Interviewer: The target is RNA polymerase subunit sigma-70: MSKPRYKWWGYVKNIIRAYPELKSQAEELRRTSLTAVYGGAAVKRGDIADKVFQAAARELPRQEQREYEAVTEAIAATERYSNGVDRLKIIRLVYWNGGYTLEGAALSIPCGVASAWRWHGEFIKLVAGQLGFMD

The starting nanobody, numbered sequentially along its chain, is: QVQLVESGGGLVQAGGSLRLSCAASGSVFRIFRMGWYRQAPGKQRELVAAINSRGSIKYADSVKGRFTISRDNAKNTVYLQMNSLKPGDTAVYYCNLLQRANYNYYDYWGQGTQVTVSS

Co-folded model of the target and the binder:
Amino acid sequence: MSKPRYKWWGYVKNIIRAYPELKSQAEELRRTSLTAVYGGAAVKRGDIADKVFQAAARELPRQEQREYEAVTEAIAATERYSNGVDRLKIIRLVYWNGGYTLEGAALSIPCGVASAWRWHGEFIKLVAGQLGFMD
Amino acid sequence: QVQLVESGGGLVQAGGSLRLSCAASGSVFRIFRMGWYRQAPGKQRELVAAINSRGSIKYADSVKGRFTISRDNAKNTVYLQMNSLKPGDTAVYYCNLLQRANYNYYDYWGQGTQVTVSS
Repeated sequence: MSKPRYKWWGYVKNIIRAYPELKSQAEELRRTSLTAVYGGAAVKRGDIADKVFQAAARELPRQEQREYEAVTEAIAATERYSNGVDRLKIIRLVYWNGGYTLEGAALSIPCGVASAWRWHGEFIKLVAGQLGFMD
Repeated sequence: QVQLVESGGGLVQAGGSLRLSCAASGSVFRIFRMGWYRQAPGKQRELVAAINSRGSIKYADSVKGRFTISRDNAKNTVYLQMNSLKPGDTAVYYCNLLQRANYNYYDYWGQGTQVTVSS
């Protein structure tokens, strides 16, 4: 198993683990903001201005929003690989679906343990790159 | 560090009620999400109910309408009111807390409390 040499390695792993909740809250804020801008039947002109300001401010706190976006972009980047489905299955099993080991997750797809280890590290680095930690 | 103390589990007949409680203590900063998972023998751990820092609540489909999660922010405590219990609700129930502190995320789990629902 690769030993990370980066100070941010553990932090990025924690972001990935928290991502389902980050995503859920980010989506909740977006739904509420869209409803506030375009929804209500009794929206008045002054209320529209306030709701537009609220919509603009209705993201996660700045750093959390960046963390959410970083993982979202890493997922999108991974989806573009020809084996993106398998790569993402490894991430889901390890981080979001019951805490599989990398070896255990590798049994669920046609890859070797060495490939699963490599794909895991590559995903962490994609997230890190989105956060500005990579050169 | 954060400690989670669960209480309220036990044996109950089908149709009965139980109220679980989980108090968080220690270095509690910003609770991002707190809630309950359960695990029956031979099954994967599953979400039962959670409440996030915004007050949004999520329930598993299998418990919706029967279970109610609530939170006392002053005590950093969540409650799970379990009504109309079924034998299929038999499991170890775990309290979970996800917090953000020092620009990082920390995930804590209780030791679990057994809920057994007899026919």

All structures and outcomes here are computed predictions, unconfirmed by experiment.

What does the first step, Y103M in the binder's CDR3, do to the interaction?

Designer: It is predicted to tighten it, so this variant becomes the parent for further substitutions. Tyrosine only grazes the target's Y11 and E67, whereas methionine rests against its Q63. A flexible chain may fit here more easily than a ring.

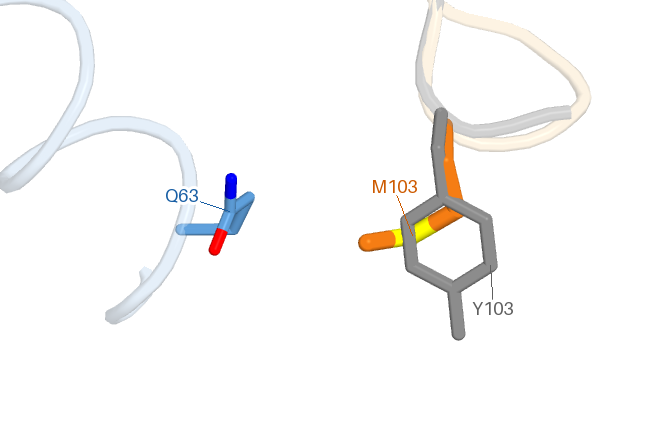
Y103M near target Q63, with the old side chain gray, the new one orange and the target's residues blue. In every panel, a dashed line is a polar contact in that particular model; the description keeps to bonds found in a majority of the models.

Interviewer: Does R100K, also in CDR3, retain, exceed or fall short of the parent's binding?

Designer: It falls short in the prediction, so arginine stays. Both side chains lie against target E64 and form salt bridges with E64 and E67, and the variant even gains contacts elsewhere. The contacts don't explain the loss, though arginine's broader charged group may span the two carboxylates better.

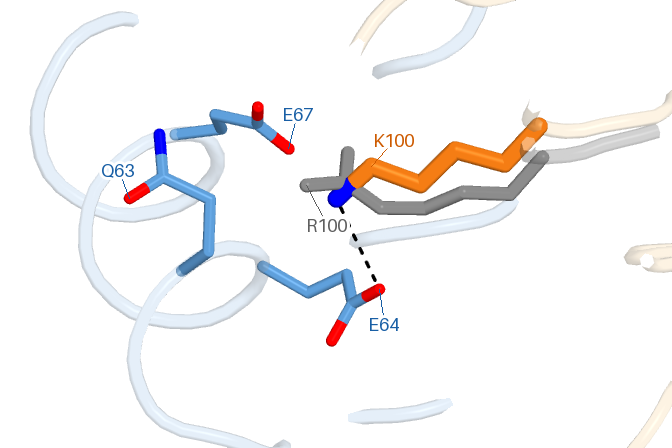
R100K beside target Q63, E64 and E67.

Interviewer: Should F32S and R33Y in CDR1, with R54I in CDR2, go into affinity maturation?

Designer: No, they severely undermine predicted binding and are dropped. In the parent, F32 nestles against target E21, L22 and Q25, while the binder's R33 meets target E21 and its R54 pairs with target E28. The variant has no reliable placement, perhaps because it removes two positive charges facing an acidic helix.

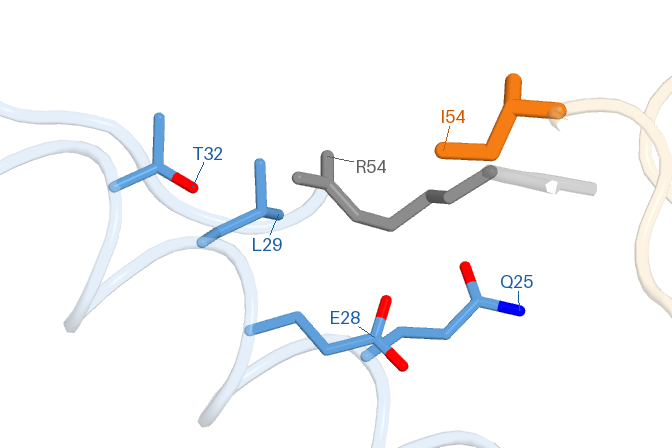
R54I overlaid on the parent's pose, with target Q25, E28 and L29.

Interviewer: Is the variant with F32H, R33N and N52H a stronger binder?

Designer: No, it is modelled as far weaker, and the parent stands. Besides altering the same CDR1 pair, it replaces the binder's N52, whose small amide hydrogen-bonds to target E21 and E28. No dependable pose emerges, and no single substitution can be blamed.

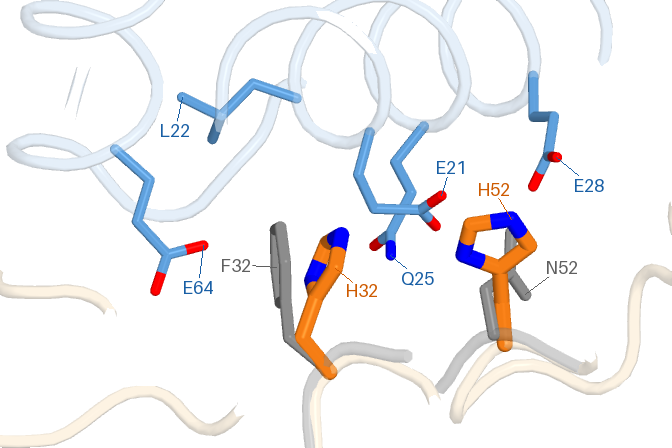
F32H and N52H overlaid on the parent's pose, with target E21, L22, Q25 and E28.

Interviewer: Is the R33L, S56L and Y105L variant predicted to bind more strongly?

Designer: No, much more weakly, so it is set aside. The parent's Y105 lies across target N14, I15, A18, L22 and E67, hydrogen-bonding to E67 and, through backbone, to N14. Leucine keeps only the N14 and I15 packing. Binder L56 loses serine's hydrogen bond to target E28, and binder L33 merely brushes target R17. The pose shifts, and new contacts elsewhere apparently cannot compensate.

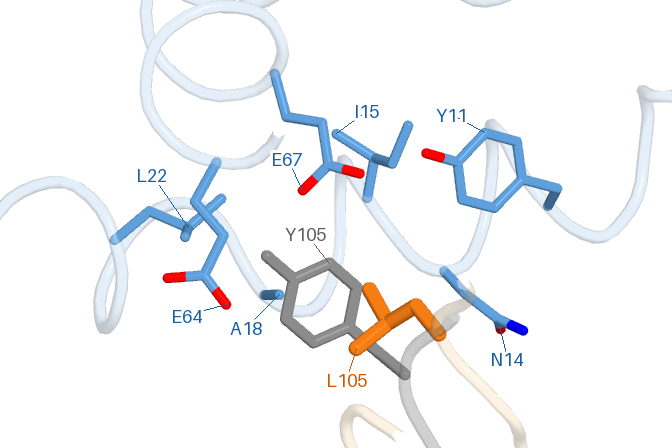
Y105L among target N14, I15, A18, L22 and E67.

Interviewer: How do N52D, S56R and L98E alter recognition of the target?

Designer: Predicted recognition worsens sharply, and the parent is kept. The binder's N52 and S56 hydrogen-bond to target glutamates, and its L98 sits against target A18 and E21. The variant cannot be placed with confidence, but new carboxylates near the target's E21 and E28 would plausibly be repelled.

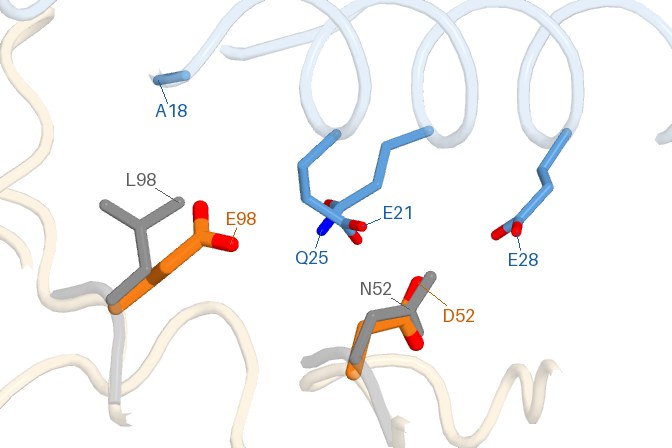
L98E and N52D overlaid on the parent's pose, with target A18, E21, Q25 and E28.

Interviewer: What do V28I, F32Y and M103Y do to the interaction?

Designer: They are expected to loosen it, so none is kept. Binder position 28 makes no lasting contact either way. Binder Y32 gains a hydrogen bond to target E64 but lets go of target Q25, and restoring Y103 gives up the packing against target Q63. Framework contacts appear while some CDR2 contacts vanish. Undoing the first step may account for part of the decline.

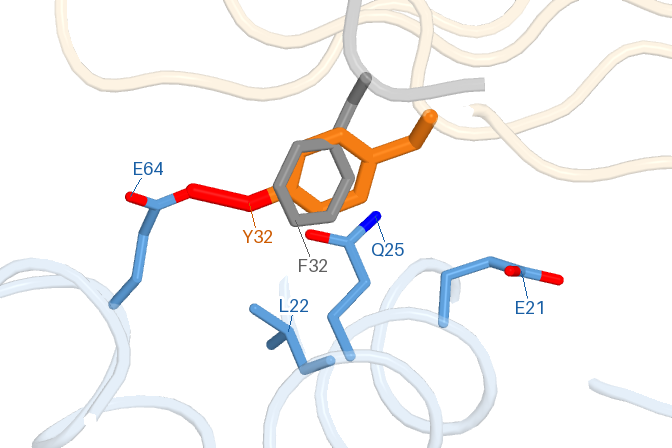
F32Y with target E21, L22, Q25 and E64.

Interviewer: Does the F29S, F32L and S56N variant match, exceed or trail the parent?

Designer: It exceeds it in computed binding and becomes the parent. Binder position 29 has no stable contact before or after. L32 keeps the backbone hydrogen bond to target Q25 without the ring's packing, and binder N56 only skims target E28, where serine made a hydrogen bond. These thinner contacts don't explain the gain, and the credit belongs to the set.

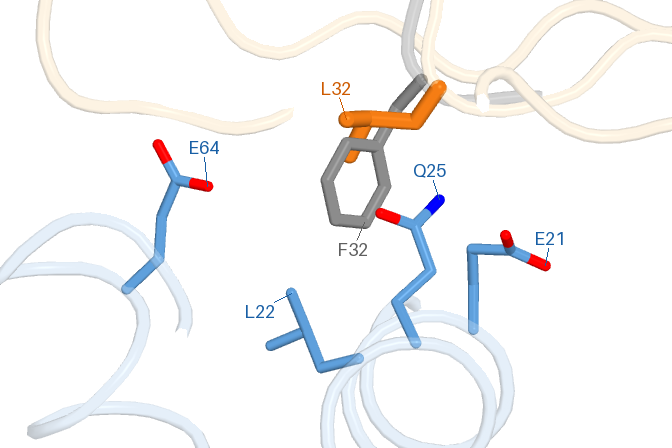
F32L with target E21, L22, Q25 and E64.

Interviewer: Should L32F, R54I and R100G be carried forward?

Designer: No, they seem to damage predicted binding badly, leaving no trustworthy pose. The parent's R54 lies along target Q25, E28 and L29, and its R100 bridges target E64 and E67. Phenylalanine at binder position 32 is compatible with earlier poses, so the lost arginines are the likelier cause.

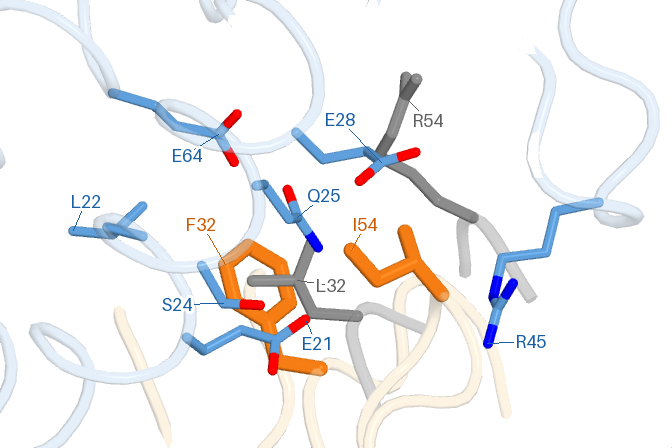
L32F and R54I near target E21, L22, Q25 and E28.

Interviewer: Do S53L, L98F and Y105L make a stronger binder?

Designer: No, a far weaker one by prediction, so the parent remains. The binder's S53 hydrogen-bonds to target Q25, and its Y105 to target E67. Leucine side chains can do neither, and a ring at binder position 98 might crowd target A18 and E21. Without a credible pose, that remains inference.

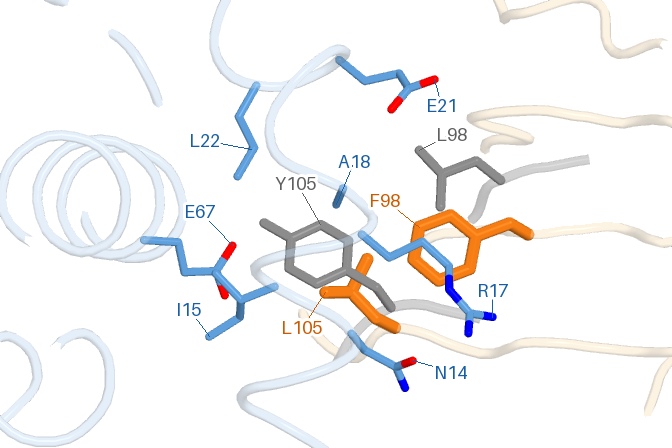
Y105L and L98F near target N14, A18, E21 and E67.

Interviewer: Is the R54D, N104Y and Y105H variant predicted to bind more strongly?

Designer: No, it appears to bind far more weakly and is discarded. The parent's N104 and Y105 both hydrogen-bond to target N14. The variant's placement is uncertain, but replacing both may disturb that grip, while binder D54 would bring negative charge toward target E28.

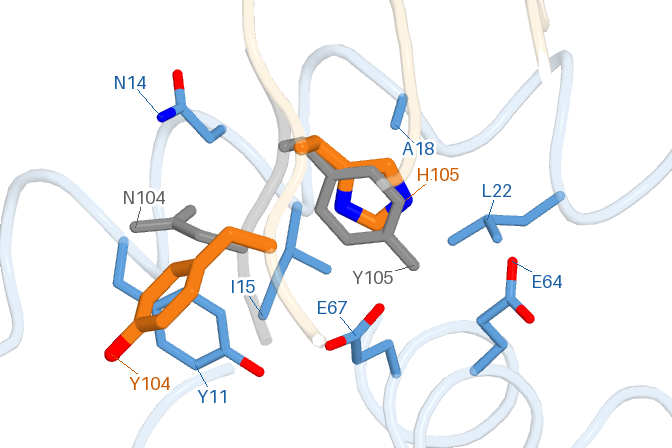
Y105H and N104Y near target Y11, N14, I15 and E67.

Interviewer: How do S53V, R54N and R100G change recognition?

Designer: Modelled recognition becomes much worse, so the parent is unchanged. Valine lacks serine's hydroxyl for bonding to target Q25, asparagine has less reach along that helix, and glycine offers no charge to target E64 and E67. Any could contribute, and there is no reliable pose to inspect.

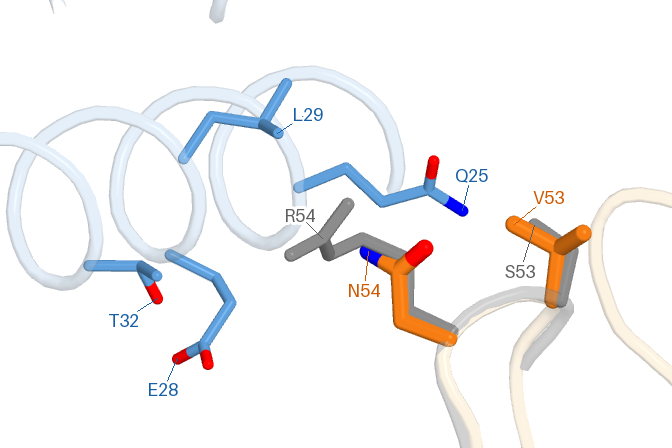
R54N and S53V overlaid on the parent's pose, with target Q25, E28 and L29.

Interviewer: What do L32F, L98W and N104Y do to the interaction?

Designer: They loosen it greatly in the prediction and are left behind. In the parent, these positions meet the target's Q25, its A18 and E21, and its N14, respectively. All become larger aromatics, so crowding is plausible, though the variant finds no convincing pose.

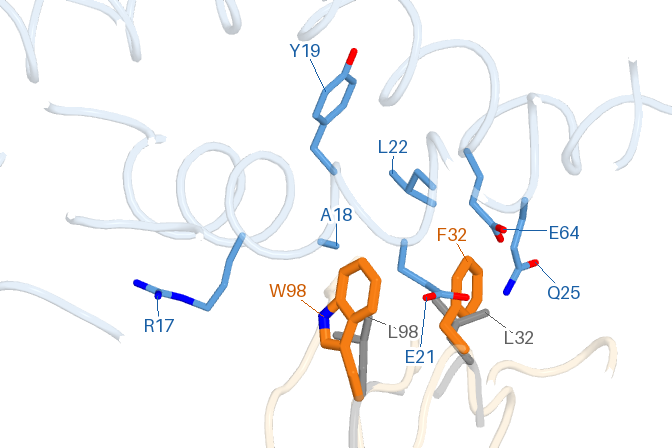
L32F and L98W overlaid on the parent's pose, with target A18, E21, L22 and Q25.

Interviewer: Does the S53R, R54K and D107N variant retain, exceed or fall short of the parent's binding?

Designer: It is predicted to fall short and isn't adopted. Binder R53 only grazes target Q25, losing serine's hydrogen bond, and binder K54 makes no persistent contact, suggesting that charge alone isn't enough there. Binder N107 settles against target R17, apparently without making up the difference.

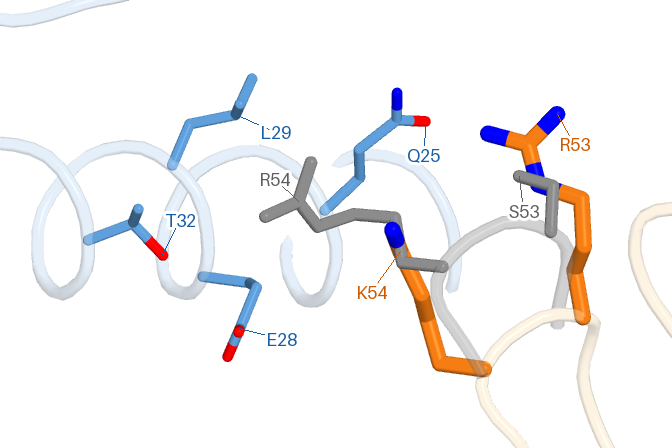
R54K and S53R beside target Q25, E28 and L29.

Interviewer: Should N56K, M103R and D107S go into affinity maturation?

Designer: Yes, together they boost predicted binding and are kept. Binder K56 presses against target E28, a plausible charge match, although the target's positive R31 is close. Binder R103 trades packing against target Q63 for glancing contact with Y11 and E67, and binder S107 brushes target R17 much as aspartate does. Lysine is a tempting explanation, but this step doesn't isolate it.

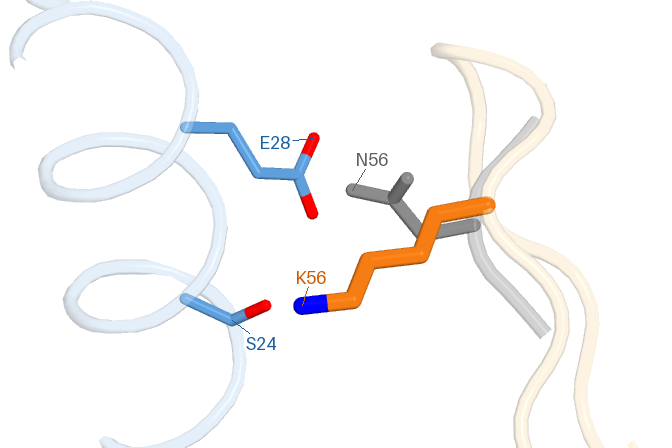
N56K beside target S24 and E28.

Interviewer: Which design is best overall?

Designer: This last one, carrying F29S, F32L, S56K, Y103R and D107S relative to the start. It is predicted to bind far better than the starting nanobody, with a confidently modelled interface: QVQLVESGGGLVQAGGSLRLSCAASGSVSRILRMGWYRQAPGKQRELVAAINSRGKIKYADSVKGRFTISRDNAKNTVYLQMNSLKPGDTAVYYCNLLQRANRNYYSYWGQGTQVTVSS

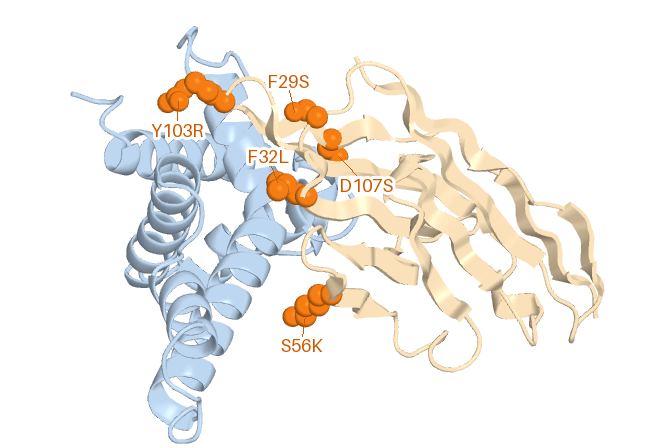
The final complex, with the target pale blue, the binder pale orange and side chains that differ from the start as orange spheres.

Interviewer: What does this target want from a binder?

Designer: The predictions favor positive charges and hydrogen-bond donors facing its glutamate-rich helices. The binder's R30 and R100 pair with target E64, R100 also with E67, and the binder's R33 rests on target E21. In CDR2, N52, S53, R54 and K56 together engage target E21, Q25 and E28. In CDR3, L98 covers target A18, N104 bonds to target N14, and Y105 supplies broad aromatic packing plus hydrogen bonds.

Binder positions 32, 56 and 103 allow some change, with leucine, lysine and arginine in the best combination. The predictions disfavor lysine at position 100, the one loss traced to a single substitution. They also disfavor combinations that replace the binder's R33, R54 or Y105, enlarge its S53, L98 or N104, or put acids opposite the target's glutamates.